The most distinctive residue of this site is a helical leucine, which the starting nanobody surrounds with side chains from CDR1 and CDR3. It belongs to a sigma factor from Reyranella, and the sequence here may be just one domain of that protein.

Target: MTISSIALPAAPTPALCRQWYERHDISAAVGLARRHRQLVVDIAASYAANGRPCSDLIAEGQVGLMRAICRFDPDGGFCFEVCAALHVHAAIFDRVRGRAG

Starting nanobody: EVQLVESGGGLVQPGGSLRLSCAASGVTSSILVMGWFRQAPGKGREFVATHISLGSFRRTNYADSVKGRFTISRDNAGNSVYLQMNSLRAEDTAVYYCLFIPELRDLDLEENSYWGQGTQVTVSS

The predicted pose of the binder on its target:
């Protein structure tokens, strides 16, 4: 058994944020994105007329989530979920507002 | 200009309760996040609770140290946030700050965050 074959327990969100922020550990960024997929769906649903978001809204929210992962400062005082929610919202909101015009 | 007015702090015995209030004025757009942070003497500012409101999406988040004891709520008008603090302990002693984040296109959260001046909560037997 080598170190590369050892299964590690899932790290909590603050630890994943630290791993990504300090070391650019891509597996931490992937973990953050996967862990928060439902957050993206839930926010996208809040903009759907019937509460069922289309794939385009979810895709915009995923872009927002990735921006939050890239921009989040774990020493800034906010929890990651606030930053993620606001970036997901901003990405979807700009698309909806632009299409309304 | 956005202004935040905090109230409800004070001195209380362990096991007691307090209710903090924070009202915003001068806000011209939707308030997306309302919350509470605290800072004990000689420590950094600590997250306590947030209420997120994005369209019809709602979510509250709590620090593990206060979960089950503290409840954040928001009035229906959306300009006031409250923190009900029950079963208070000595380690809850801190200055409590409210936080508002309104709707903005700019994603710089620190520049778009509004903070109150703080209210002292002291838990002492």
């Amino acid at each position: 058994m080598t170190i590369s074959s050892i299964a590690l327990p899932a790290a909590p969100t603050p630890a994943l944020c630290r791993q990504w922020y300090e070391r650019h550990d891509i597996s931490a960024a992937v973990g953050l994105a996967r862990r928060h997929r439902q957050l993206v769906v839930d926010i996208a649903a809040s903009y759907a007329a019937n509460g069922r978001p289309c794939s385009d809204l979810i895709a915009e929210g995923q872009v927002g989530l990735m921006r939050a992962i890239c921009r989040f400062d774990p020493d800034g005082g906010f929890c990651f979920e606030v930053c993620a929610a606001l970036h997901v919202h901003a990405a979807i909101f700009d698309r909806v507002r632009g299409r309304a015009g | 200009e956005v202004q935040l007015v905090e109230s409800g702090g004070g001195l209380v015995q362990p096991g007691g309760s307090l209710r903090l209030s924070c009202a915003a004025s001068g806000v011209t757009s939707s308030i997306l996040v309302m919350g509470w942070f605290r800072q004990a003497p000689g420590k950094g500012r600590e997250f306590v609770a947030t209420h997120i409101s994005l369209g019809s999406f709602r979510r509250t988040n709590y620090a593990d140290s206060v979960k089950g004891r503290f409840t954040i709520s928001r009035d229906n008008a959306g300009n006031s946030v409250y923190l009900q603090m029950n079963s208070l302990r000595a380690e809850d002693t801190a200055v409590y700050y409210c936080l508002f984040i309104p709707e903005l296109r700019d994603l710089d959260l620190e520049e778009n965050s509004y903070w109150g001046q703080g209210t002292q909560v002291t838990v002492s037997s």

That leucine is target Leu86. With Phe78, Val82 and Ala85 it forms a nonpolar patch, and the binder's CDR2 also reaches another target helix carrying Leu39, Asp42, Ile43 and Ser46. Numbering runs sequentially along each chain and follows no antibody scheme.

All the structures are computed, so read every effect on binding as a prediction rather than a measurement. Each mutant carries substitutions in the binder and is compared with the template, meaning the best design so far.

The first mutant combines Leu32→Gln in CDR1 with Ile101→Trp in CDR3. Both original residues lie against target Leu86, and Ile101 also meets Phe78. Predicted affinity falls sharply, and the binder has no reliable placement. A polar amide may suit this greasy patch poorly, or the indole may be too large.

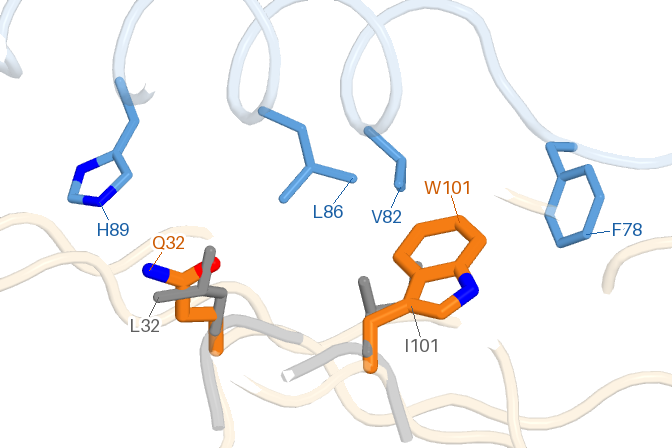
Ile101→Trp and Leu32→Gln near target Phe78 and Leu86, with old side chains in gray, new ones in orange and target residues in blue. Dashes in these pictures mark polar contacts in a single prediction; a bond that most other predictions lack is treated as absent in the text.

Ile52→His changes a CDR2 residue resting on target Val82 and Ala85, while Leu99→Asn changes a CDR3 contact with Phe78. The pair is predicted to be very damaging. No trustworthy pose emerges, but both substitutions put polar groups where hydrocarbon covers hydrocarbon, which is a plausible cause.

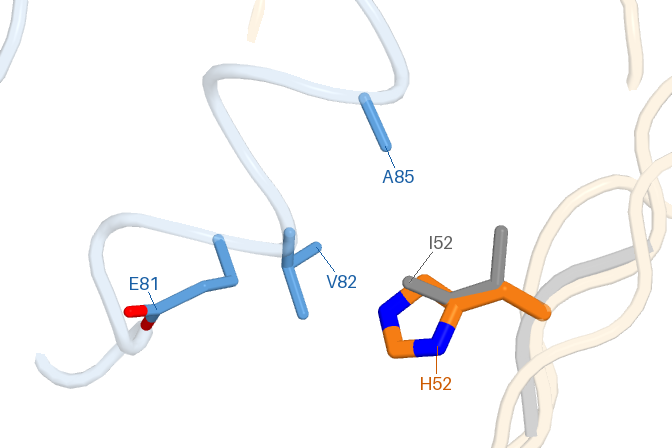
Ile52→His, overlaid on the template's pose, beside target Glu81, Val82 and Ala85.

Next come Leu54→Val and Ser56→Ile, both in CDR2. Leu54 touches target Ile43, Ala85 and His89 and makes a backbone hydrogen bond to Ser46, which binder Ser56 only grazes. The substitutions are predicted to be tolerated, with no clear gain, so the template stays. Val54 keeps Ile43 and His89, while Ile56 meets Asp42 and now supplies the backbone bond to Ser46. Target Ala85 trades binder residues 52 and 54 for Phe57, and binder Arg59 loses its salt bridge to Asp42. The gains and losses seem to cancel.

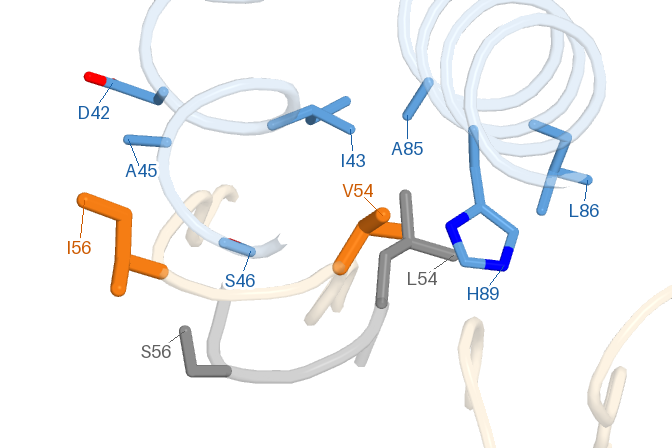
Leu54→Val and Ser56→Ile among target Asp42, Ile43, Ser46 and His89.

Thr50→Val alters a CDR2 contact with target Val82, and Leu54→Arg replaces the leucine between Ile43, Ala85 and His89. The modelled interface deteriorates badly, leaving no dependable pose. Valine is about the size of threonine, so burying arginine's charge is the likelier problem.

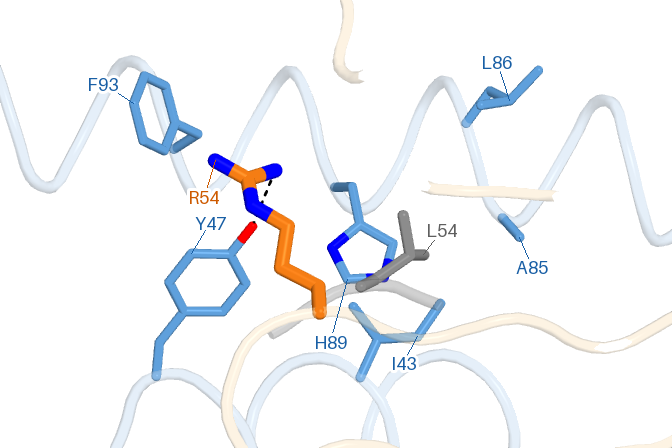
Leu54→Arg with target Ile43, Tyr47, Ala85 and His89.

Leu32→Ile reshapes a side chain on target Leu86, and comes with Arg105→Tyr at a CDR3 position that has no lasting partner. This is expected to hurt a great deal. The binder's position becomes uncertain, and the known contacts don't explain so large an effect.

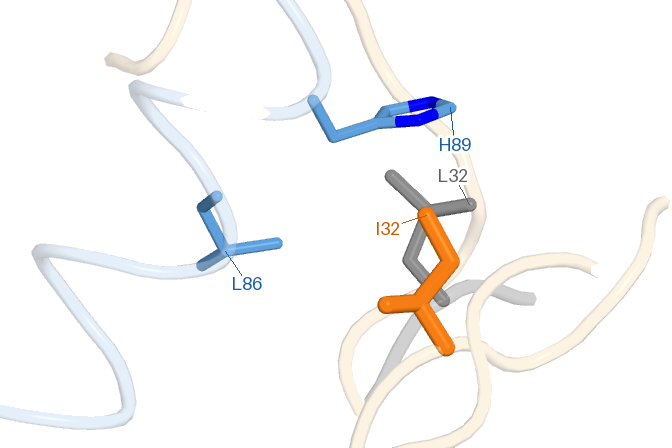
Leu32→Ile next to target Leu86 and His89.

Within CDR3, Glu103→Arg replaces a hydrogen-bond partner of target His89, and Arg105→Ser shortens the unengaged arginine. Together they are predicted to destabilize the complex severely. There is no firm pose to inspect, though swapping a negative hydrogen-bond acceptor for a positive donor probably breaks the link to His89.

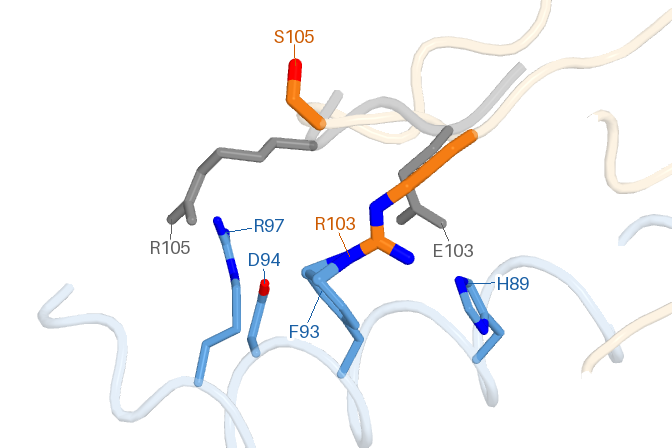
Glu103→Arg and Arg105→Ser near target His89, Phe93, Asp94 and Arg97.

Ile52→Lys and Ser56→Glu put charges into CDR2, where the old residues respectively cover target Val82 and Ala85 and brush Ser46. Predicted affinity drops steeply, with no convincing binding mode. Lysine might seem a partner for nearby target Glu81, but removing water from its charge over a nonpolar surface may cost more than any pairing returns. Glu56 could also repel target Asp42.

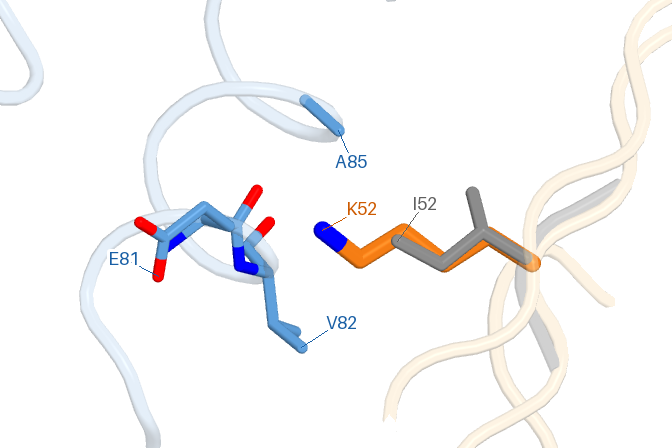
Ile52→Lys, superimposed on the template's pose, with target Glu81, Val82 and Ala85.

Leu32→Tyr puts a ring at the CDR1 contact with target Leu86, while Gly55→Pro changes a CDR2 residue with no regular contact. The combination is predicted to be highly damaging, and its geometry is unresolved. Tyrosine may crowd Leu86, or proline may restrict the backbone that positions binder Leu54 and Phe57.

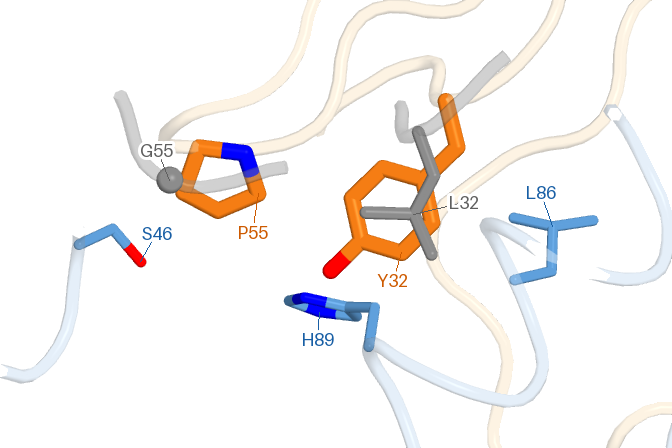
Leu32→Tyr and Gly55→Pro with target Ser46, Leu86 and His89.

Another CDR3 mutant joins Arg105→Trp, at the free arginine, to Leu109→Ile, whose leucine sits on target Cys83 and Leu86. Predicted affinity is essentially unchanged, and neither substitution is kept. Ile109 holds the same partners and adds Phe78, while Trp105 only skims target Arg97. Position 109 apparently accepts another hydrophobic shape.

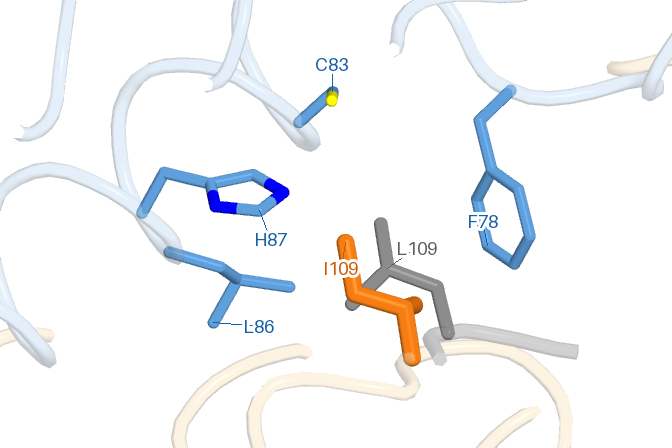
Leu109→Ile beside target Phe78, Cys83, Leu86 and His87.

Ile52→Phe enlarges the residue on target Val82 and Ala85, and Leu107→Thr shrinks the CDR3 residue on His87. This mutant is expected to hurt, though less drastically than the earlier losses. Its pose is uncertain. The ring may fit poorly despite being nonpolar, or threonine may cover His87 less well.

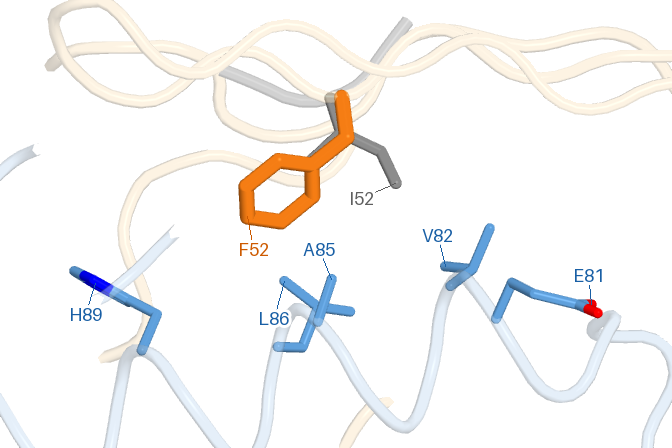
Ile52→Phe near target Glu81, Val82, Ala85 and Leu86.

Leu54→Lys changes the contact with target Ile43, Ala85 and His89, and Leu109→Arg the one with Cys83 and Leu86. The modelled interface deteriorates greatly and the binder finds no settled position. Either charge could be costly in a place where leucine shields nonpolar surface.

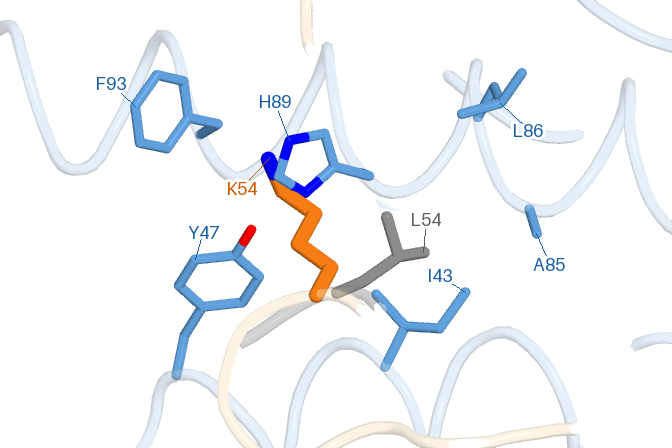
Leu54→Lys, placed on the template's pose, among target Ile43, Ala85 and His89.

Ile52→Tyr again varies the contact with target Val82 and Ala85, this time alongside Arg105→Ser at the position with no steady partner. A large fall in predicted affinity follows, without a credible pose. Limited room at 52 would fit the other results there, although Ser105 has also appeared in a poor mutant and can't be cleared.

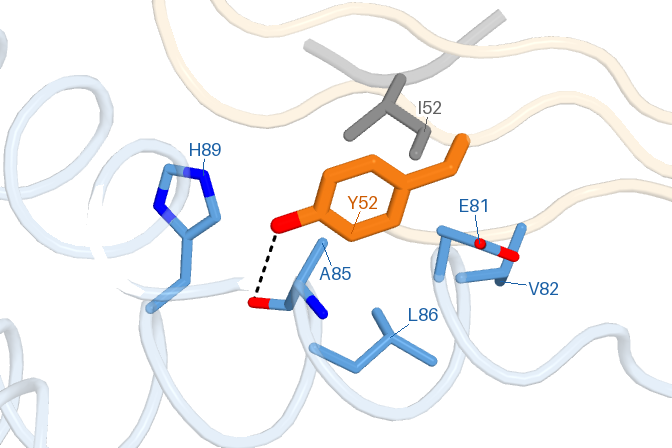
Ile52→Tyr with target Glu81, Val82, Ala85 and His89.

Gly55→His adds a side chain where CDR2 has no consistent contact, and Leu109→Phe enlarges the residue on target Cys83 and Leu86. The pair is predicted to stabilize the complex, and this mutant becomes the template. His55 now lies against target Ser46 and Tyr47, while Phe109 keeps the leucine's partners. The benefit could come from the wider footprint, from fuller coverage of Leu86, or from both.

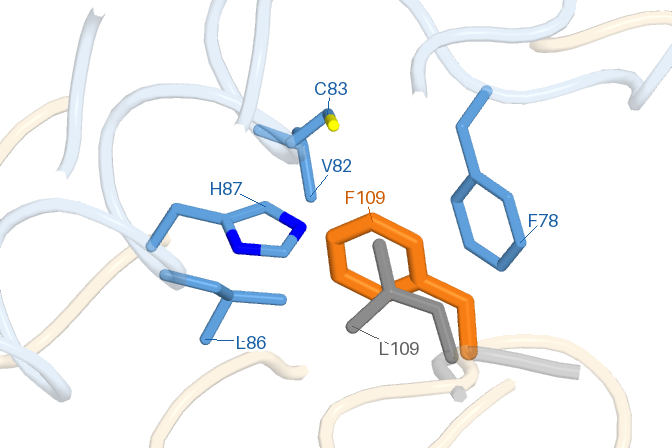
Leu109→Phe among target Phe78, Cys83, Leu86 and His87.

On this template, Ser56→Gly removes a light touch on target Ser46, and Phe57→Leu replaces the CDR2 ring spanning Leu39, Asp42 and Ile43. The result is predicted to destabilize the complex strongly, and no pose can be trusted. Leucine may be too small to cover that stretch of helix, and glycine may loosen the loop.

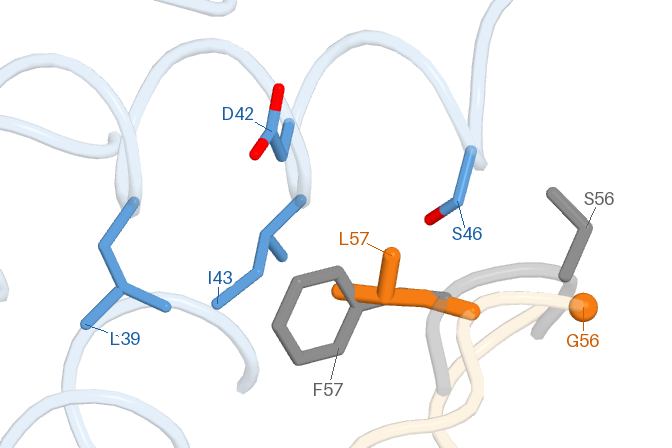
Phe57→Leu and Ser56→Gly, overlaid on the template's pose, by target Leu39, Asp42, Ile43 and Ser46.

Phe57→Tyr adds a hydroxyl to that same ring, while Phe109→Gly removes the side chain on target Cys83 and Leu86. Predicted affinity falls. Tyr57 keeps Asp42 and Ile43 but loses Leu39, Gly109 makes no sustained contact, and binder Glu103 loses its hydrogen bond to His89. The empty space at 109 is a likely cause, though the tyrosine may contribute.

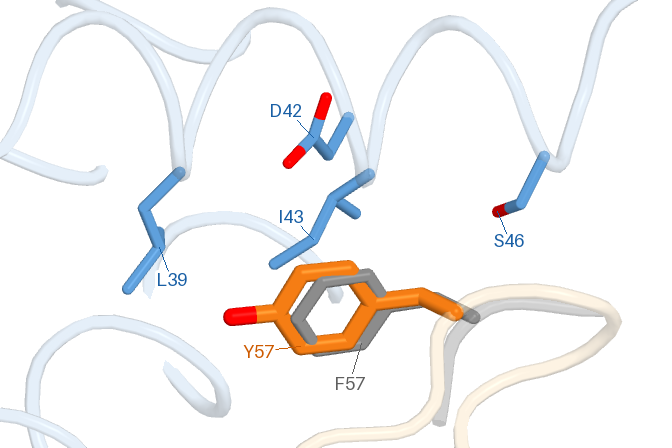
Phe57→Tyr beside target Leu39, Asp42, Ile43 and Ser46.

Leu54→Ile moves the branch point of the side chain between target Ile43, Ala85 and His89, and Arg105→Lys keeps the charge at a position without a fixed partner. The modelled interface improves greatly, and both substitutions are carried forward. Ile54 retains the leucine's contacts, including the backbone bond to Ser46, Lys105 stays unengaged, and binder Leu32 gains a contact with His89. Isoleucine may fit more snugly or steady the loop, but such similar contacts don't fully explain the gain, and neither substitution is tested alone.

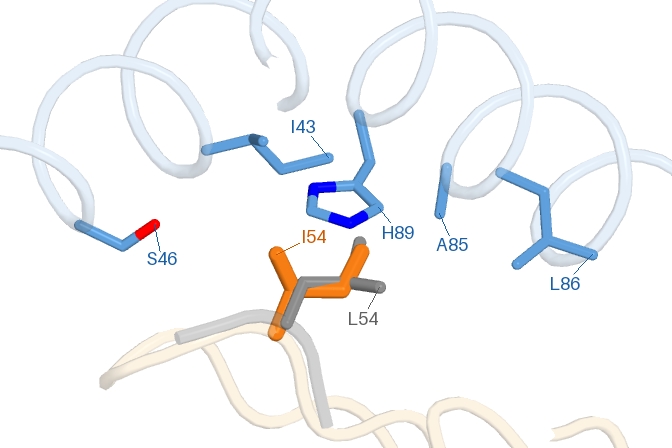
Leu54→Ile among target Ile43, Ser46, Ala85 and His89.

The best design overall carries Leu54→Ile, Gly55→His, Arg105→Lys and Leu109→Phe. It has a confidently modelled interface and is predicted to bind far better than the starting nanobody.

Final sequence: EVQLVESGGGLVQPGGSLRLSCAASGVTSSILVMGWFRQAPGKGREFVATHISIHSFRRTNYADSVKGRFTISRDNAGNSVYLQMNSLRAEDTAVYYCLFIPELKDLDFEENSYWGQGTQVTVSS

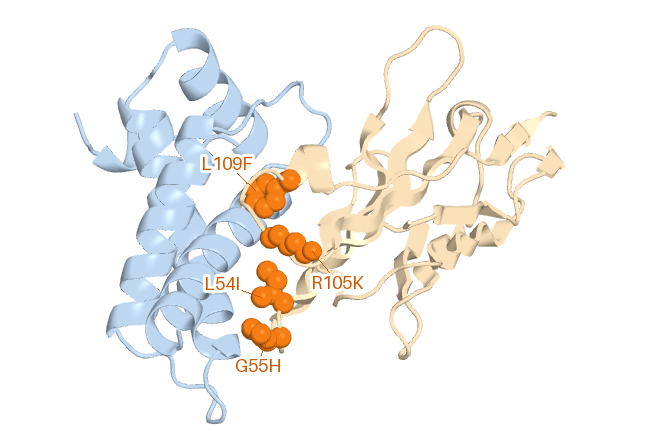
The whole final complex, with the target in pale blue, the binder in pale orange and side chains that differ from the start as orange spheres.

For this target, the predictions favor a broad hydrophobic face centred on Leu86. In the final model, binder Leu32, Val33, Ile101 and Phe109 surround that residue, while Phe37, Leu99 and Ile101 cover target Phe78, and Thr50 and Ile52 sit on Val82. Position 109 accepts several sizeable nonpolar side chains, whereas every mutant that alters Leu32 or Ile52 fares worse. In CDR2, the favored set is a branched aliphatic residue at 54, isoleucine in the best design, with His55 against target Ser46 and Tyr47 and Phe57 across Leu39, Asp42 and Ile43. The hydrogen bonds from binder Glu103 to His89 and from residue 54 to Ser46 also look worth keeping.

Because the substitutions come in pairs, these preferences for single positions are inferences. With that limit, the predictions argue against charges at 52, 54 or 109, rings at 52, polar replacements over target Phe78 and Leu86, a charge reversal at 103, and stripping away the bulk at 57 or 109.